Q: How can a small protein cover a greasy helix face, pair with an exposed strand edge and accommodate the charges around both? That is the problem posed by this roadblock/LC7 domain-containing protein from Streptomyces.

Target: MTNPEIQTILDRRVQEIAHVAGAVVVSEDGIFQYMSGWPETSSNDPTKDPAQMRRAHGEHRAALATGLNSLTQQVAATDGDDAERVIVEMKRGWCVTSRSGKRSIIALYAAKDAALGQLGYELTLLADQLGPLLDVERREVRAPGHAS

Starting minibinder: MSLESLAKLLGDFVAPFYPDDGDEDEDDLEIYYLILTRNPDSGIIVVRVRLRNGDEIVVYIELS

A: The starting design lays its helix against the target's helix and its third strand along that edge. All structures and binding outcomes here are predictions, with no experiment behind them.

Q: What do L9R, D20Q and E62Q do?

A: Computed binding goes up, making this variant the current lead. Binder Arg9 only grazes target Leu71, giving up leucine's broader packing, while loop residue Gln20 brushes the target. Binder Gln62 keeps its strand pairing but trades a salt bridge to target Arg85 for a hydrogen bond. The pose also shifts, so no single swap earns the credit.

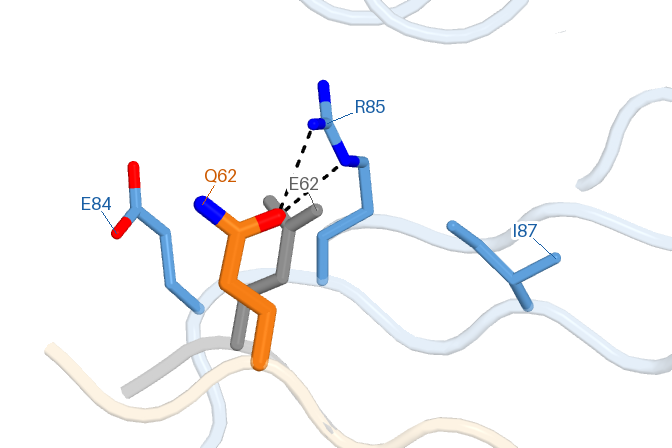
E62Q is shown with the old side chain gray, the new one orange, and target Glu84, Arg85 and Ile87 blue. The close-ups each come from a single predicted structure, whose polar contacts are dashed; the text goes by what most predictions agree on, which may be fewer bonds.

Q: What about adding L10F and I61F?

A: The pair is predicted to be highly deleterious. In the current lead, helix residue Leu10 rests on target Leu71 and Thr72, and strand residue Ile61 on target Thr72, Val75 and Ala83. No reliable pose emerges afterward, perhaps because the rings overcrowd this space.

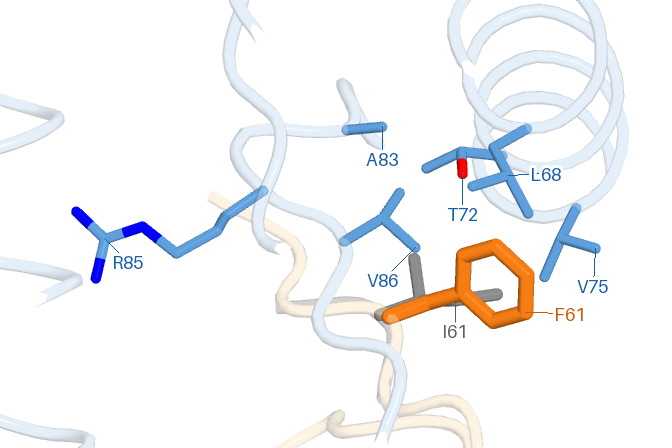
I61F is shown with target Thr72, Val75 and Ala83.

Q: And F13T, D21N and I57A?

A: The modelled interaction gets much weaker. Binder Phe13 covers target Leu64, Gly67, Leu68 and Leu71, whereas threonine reaches only Gly67. The binder also loses Asp21's salt bridge to target Arg92 and most of Ile57's contact with target Met90. Each loss could contribute.

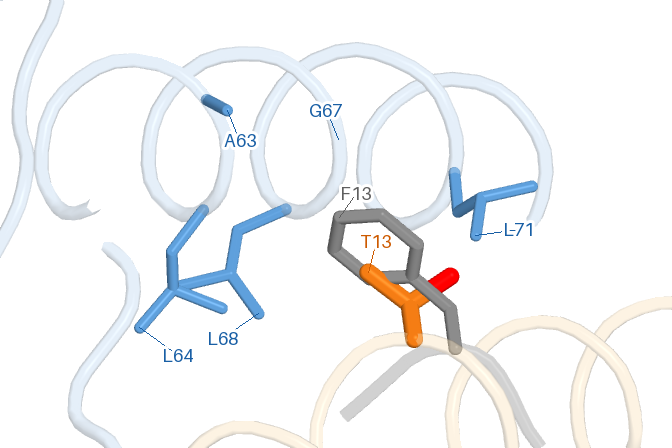
F13T appears beside target Leu64, Gly67, Leu68 and Leu71.

Q: How do D23N, I45L and D55E fare?

A: This variant is inferior by the score. Binder position 23 makes no lasting contact either way, and Glu55 preserves the salt bridge to target Lys91. On the binder's second strand, Leu45 only skims target Val75, suggesting that isoleucine's branching fits better.

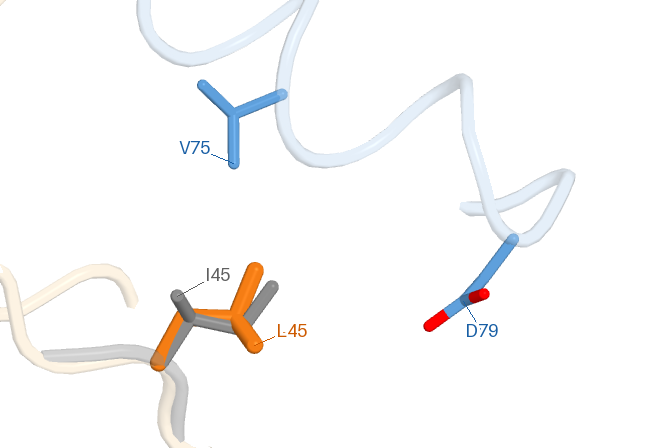
I45L is drawn with target Val75 and Asp79.

Q: What happens with L10Y and L63M?

A: Computed binding drops sharply. Binder Leu10 ordinarily meets the target helix, and Leu63 meets target Ala76 and Asp81, but this variant has no dependable pose. Both aromatic swaps at position 10 accompany this result, hinting at limited room, though neither comes alone.

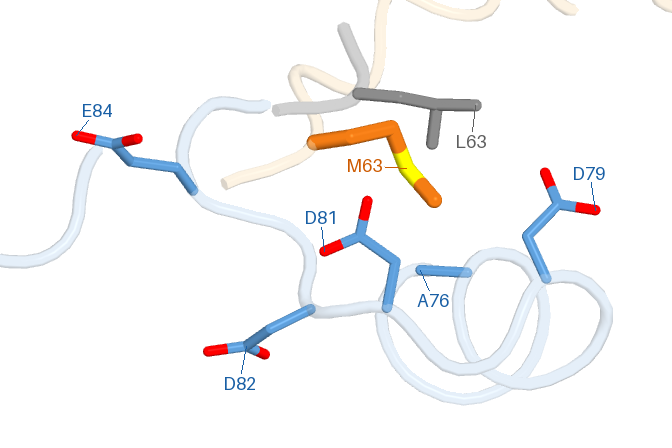
L63M is shown among target Ala76, Asp79 and Asp81.

Q: And L3I, L10V and L63P?

A: This is expected to be a far weaker binder. Its Ile3 adds target Thr78 to the Val75 contact, but its Val10 loses target Thr72, and its Pro63 leaves target Ala76 and Asp81. Proline lacks a backbone NH and may also distort the pairing strand.

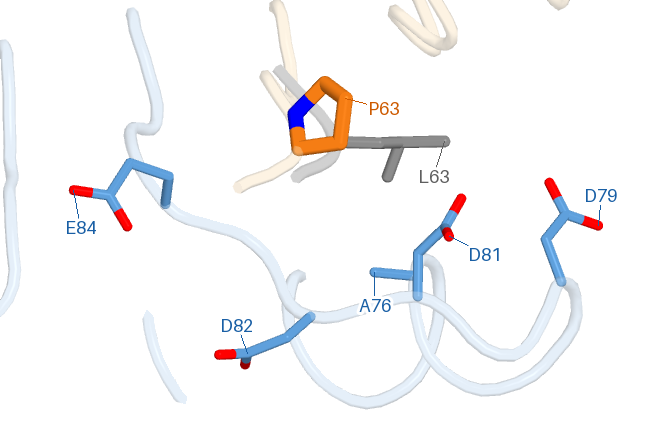
L63P appears with target Ala76, Asp81, Asp82 and Glu84.

Q: What comes of P16E and V58I?

A: The modelled interaction gets stronger, and both swaps join the current lead. Binder Ile58 keeps valine's backbone hydrogen bond to target Glu89 and adds packing against it. That may help, although binder Leu3 loses target Val75 and binder Gln62 loses its side-chain hydrogen bond. Helix position 16 stays off the target, but an indirect effect remains possible.

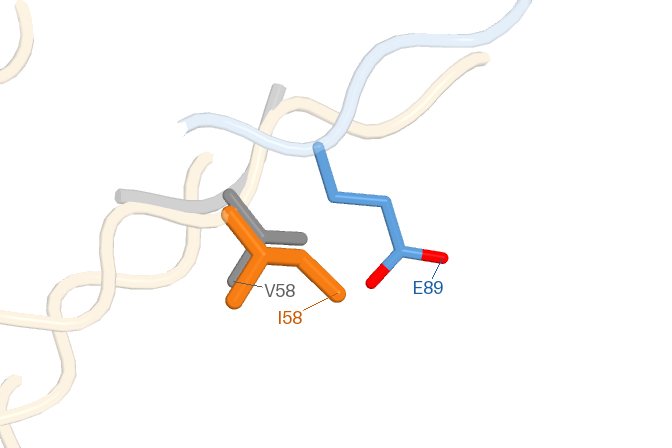
V58I is shown beside target Glu89.

Q: How about F13V with L63K?

A: Computed binding goes down. Binder Val13 retains only target Leu71 from the patch that phenylalanine covers. Binder Lys63 trades packing on target Ala76 for salt bridges to Asp79 and Asp81, apparently too little to compensate.

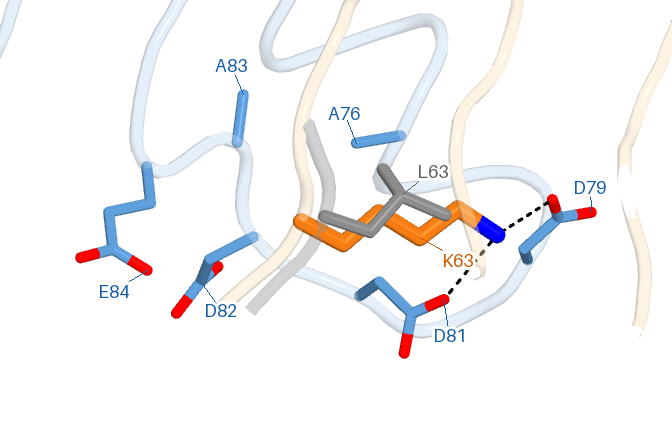
L63K is drawn with target Ala76, Asp79 and Asp81.

Q: What do K8R and F17M change?

A: They are predicted to be neutral and are not kept. On the binder helix, position 8 has no persistent partner either way. Met17 keeps phenylalanine's contact with target Leu64 and adds Cys95, without evident benefit.

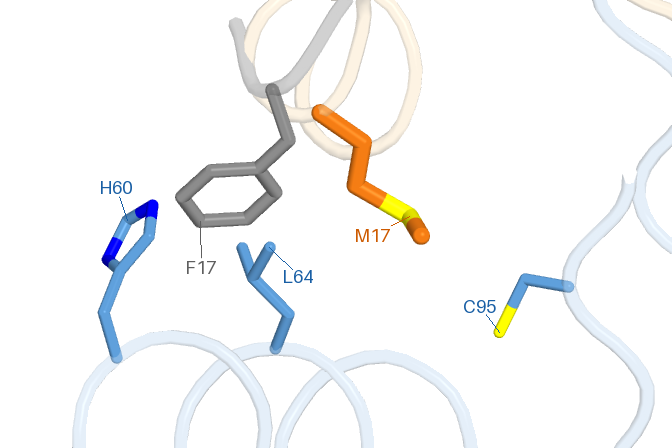
F17M appears with target His60, Leu64 and Cys95.

Q: And F17M with I35R and L63K?

A: Computed binding is about level, so the current lead stays. Binder Met17 again reaches target Cys95, binder position 35 remains off the interface, and binder Lys63 bridges target Asp79 and Asp81. Lysine thus seems tolerated, pointing to F13V as the likelier cause of the earlier decline.

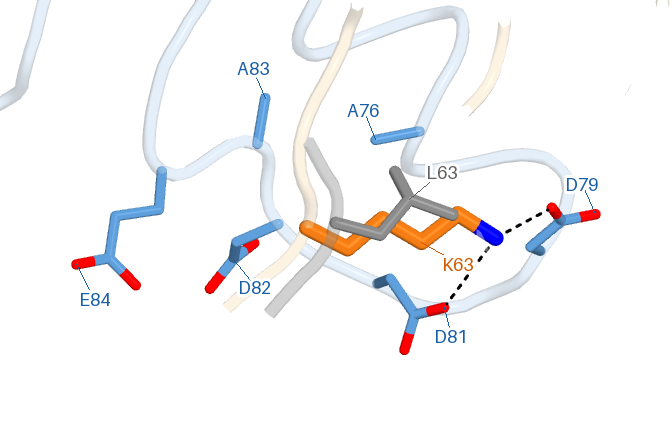
L63K is shown near target Asp79, Asp81 and Asp82.

Q: What about F13V, R52D and L63K?

A: The combination is predicted to be deleterious. Binder loop position 52 has no stable contact before or after, and Lys63 forms the same bridges. Binder Val13 again holds only target Leu71. The binder's Phe17 gains contacts while its Tyr18 and Val59 lose theirs, suggesting that repacking cannot replace the missing ring.

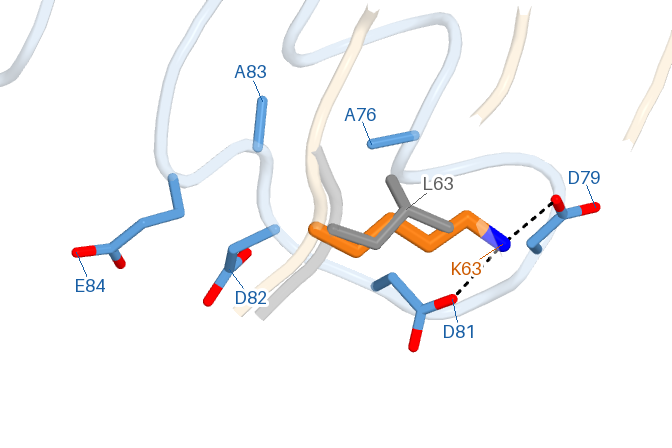
L63K appears alongside target Asp79, Asp81 and Glu84.

Q: How do F17M, D21N and Q62E compare?

A: The modelled interaction is essentially unchanged, and none is kept. Binder Asn21 gives up the salt bridge to target Arg92, binder Glu62 restores one to target Arg85, and binder Met17 adds target Cys95. These effects may cancel, or each may be small.

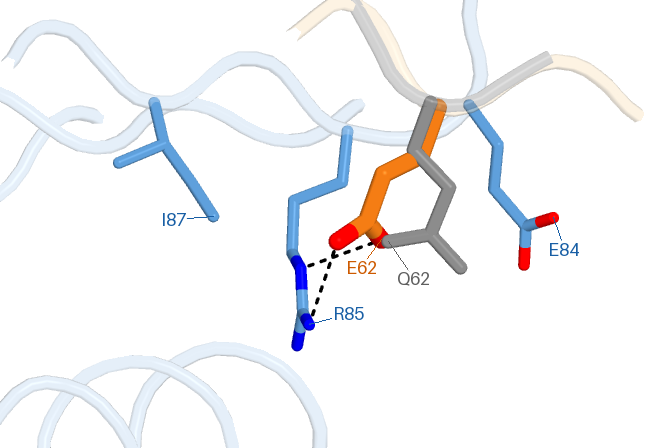
Q62E is drawn with target Glu84, Arg85 and Ile87.

Q: And G22V with Y32E?

A: The variant is about equal by the score, leaving the current lead in place. Binder loop residue Val22 gains packing on target Arg92, while binder Arg9 loses target Leu71. Position 32, on the binder's first strand, stays out of the interface.

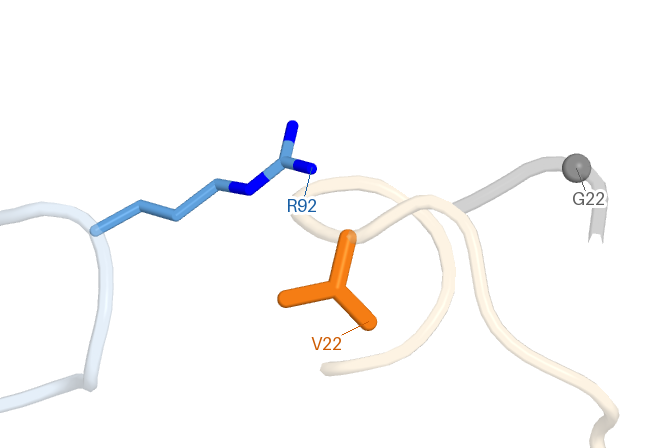
G22V is shown by target Arg92, with the old binder overlaid on the new pose.

Q: What follows from L3M and F17Y?

A: These swaps are predicted to be neutral and are not carried forward. Binder Met3 extends beyond target Thr78 to Val75 and Asp79, while binder Tyr17 meets target Leu64 as phenylalanine does. The wider contact brings no apparent gain.

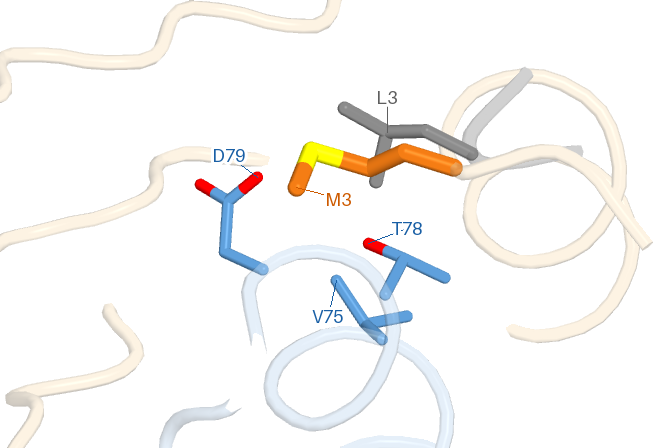
L3M appears with target Val75, Thr78 and Asp79.

Q: What about V59L and S64A?

A: Computed binding falls steeply. Binder Leu59 still touches target Val88, but binder Ile61 loses target Ala83. Binder Ala64 rests against target Asp82 and keeps the backbone pairing, but lacks serine's additional hydrogen bond. The missing hydroxyl or altered strand fit may matter, though these modest changes hardly explain so large a drop.

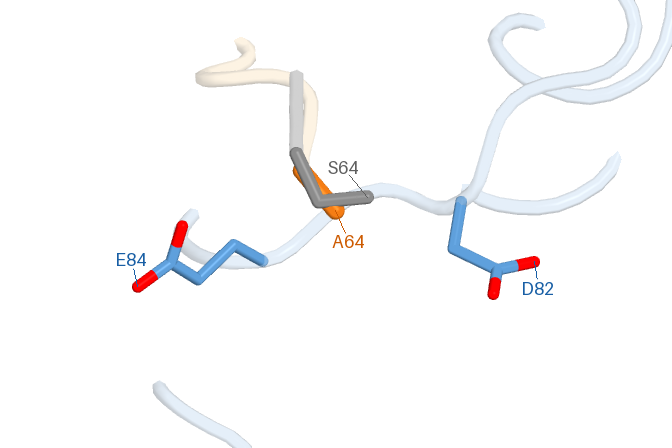
S64A is shown with target Asp82 and Glu84.

Q: And L3V, F13S and R38W?

A: This variant is far inferior by the score. Binder Val3 keeps target Thr78, but binder Ser13 scarcely reaches the leucine patch. On the binder's first strand, Trp38 forfeits arginine's salt bridge to target Asp79. Both losses plausibly contribute.

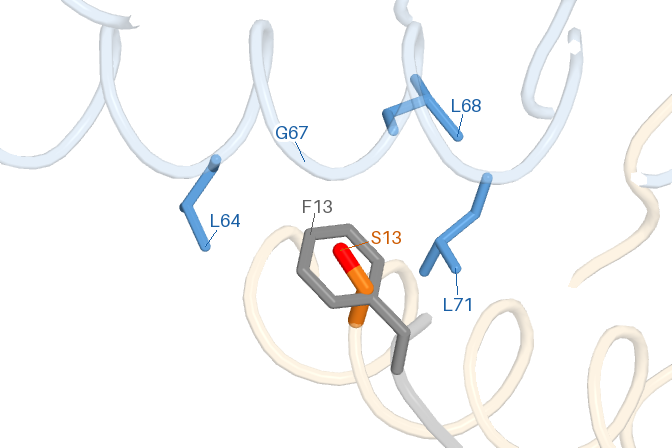
F13S is drawn with target Leu64, Gly67, Leu68 and Leu71.

Q: Which design comes out best overall?

A: The one carrying L9R, P16E, D20Q, V58I and E62Q. It is expected to be a much stronger binder than the start, and its interface is confidently modelled.

Its sequence: MSLESLAKRLGDFVAEFYPQDGDEDEDDLEIYYLILTRNPDSGIIVVRVRLRNGDEIIVYIQLS

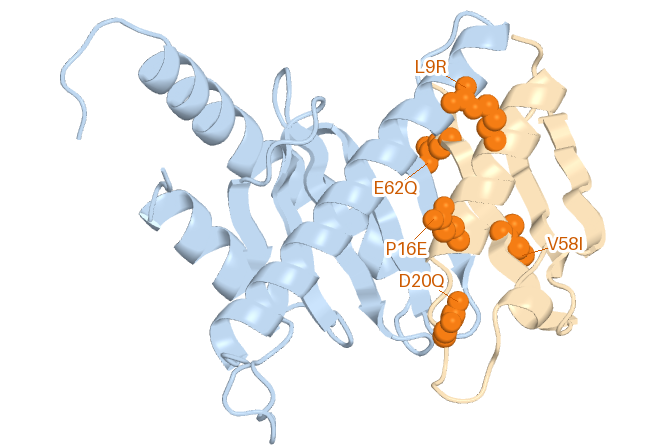
The final complex shows the target in pale blue and the binder in pale orange, with changed side chains as orange spheres.

Q: What does this target want from a binder?

A: The predictions favor a strand, binder positions 58 to 64, whose backbone pairs with the target edge from Glu89 to Asp82. Branched hydrophobic residues at 57, 58, 59 and 61 supply packing, and Ser64 adds a hydrogen bond. Against the target helix, they favor the binder's broad Phe13 ring with aliphatic Leu10 and Ile45. Around this core, binder Asp21, Arg38 and Asp55 meet opposite charges, though their separate worth is unresolved.

Binder positions 3 and 17 seem to accept some variation, and 63 takes leucine or lysine. Judging from combined swaps, the predictions argue against small residues at 13, aromatics at 10, proline at 63, and V59L together with S64A.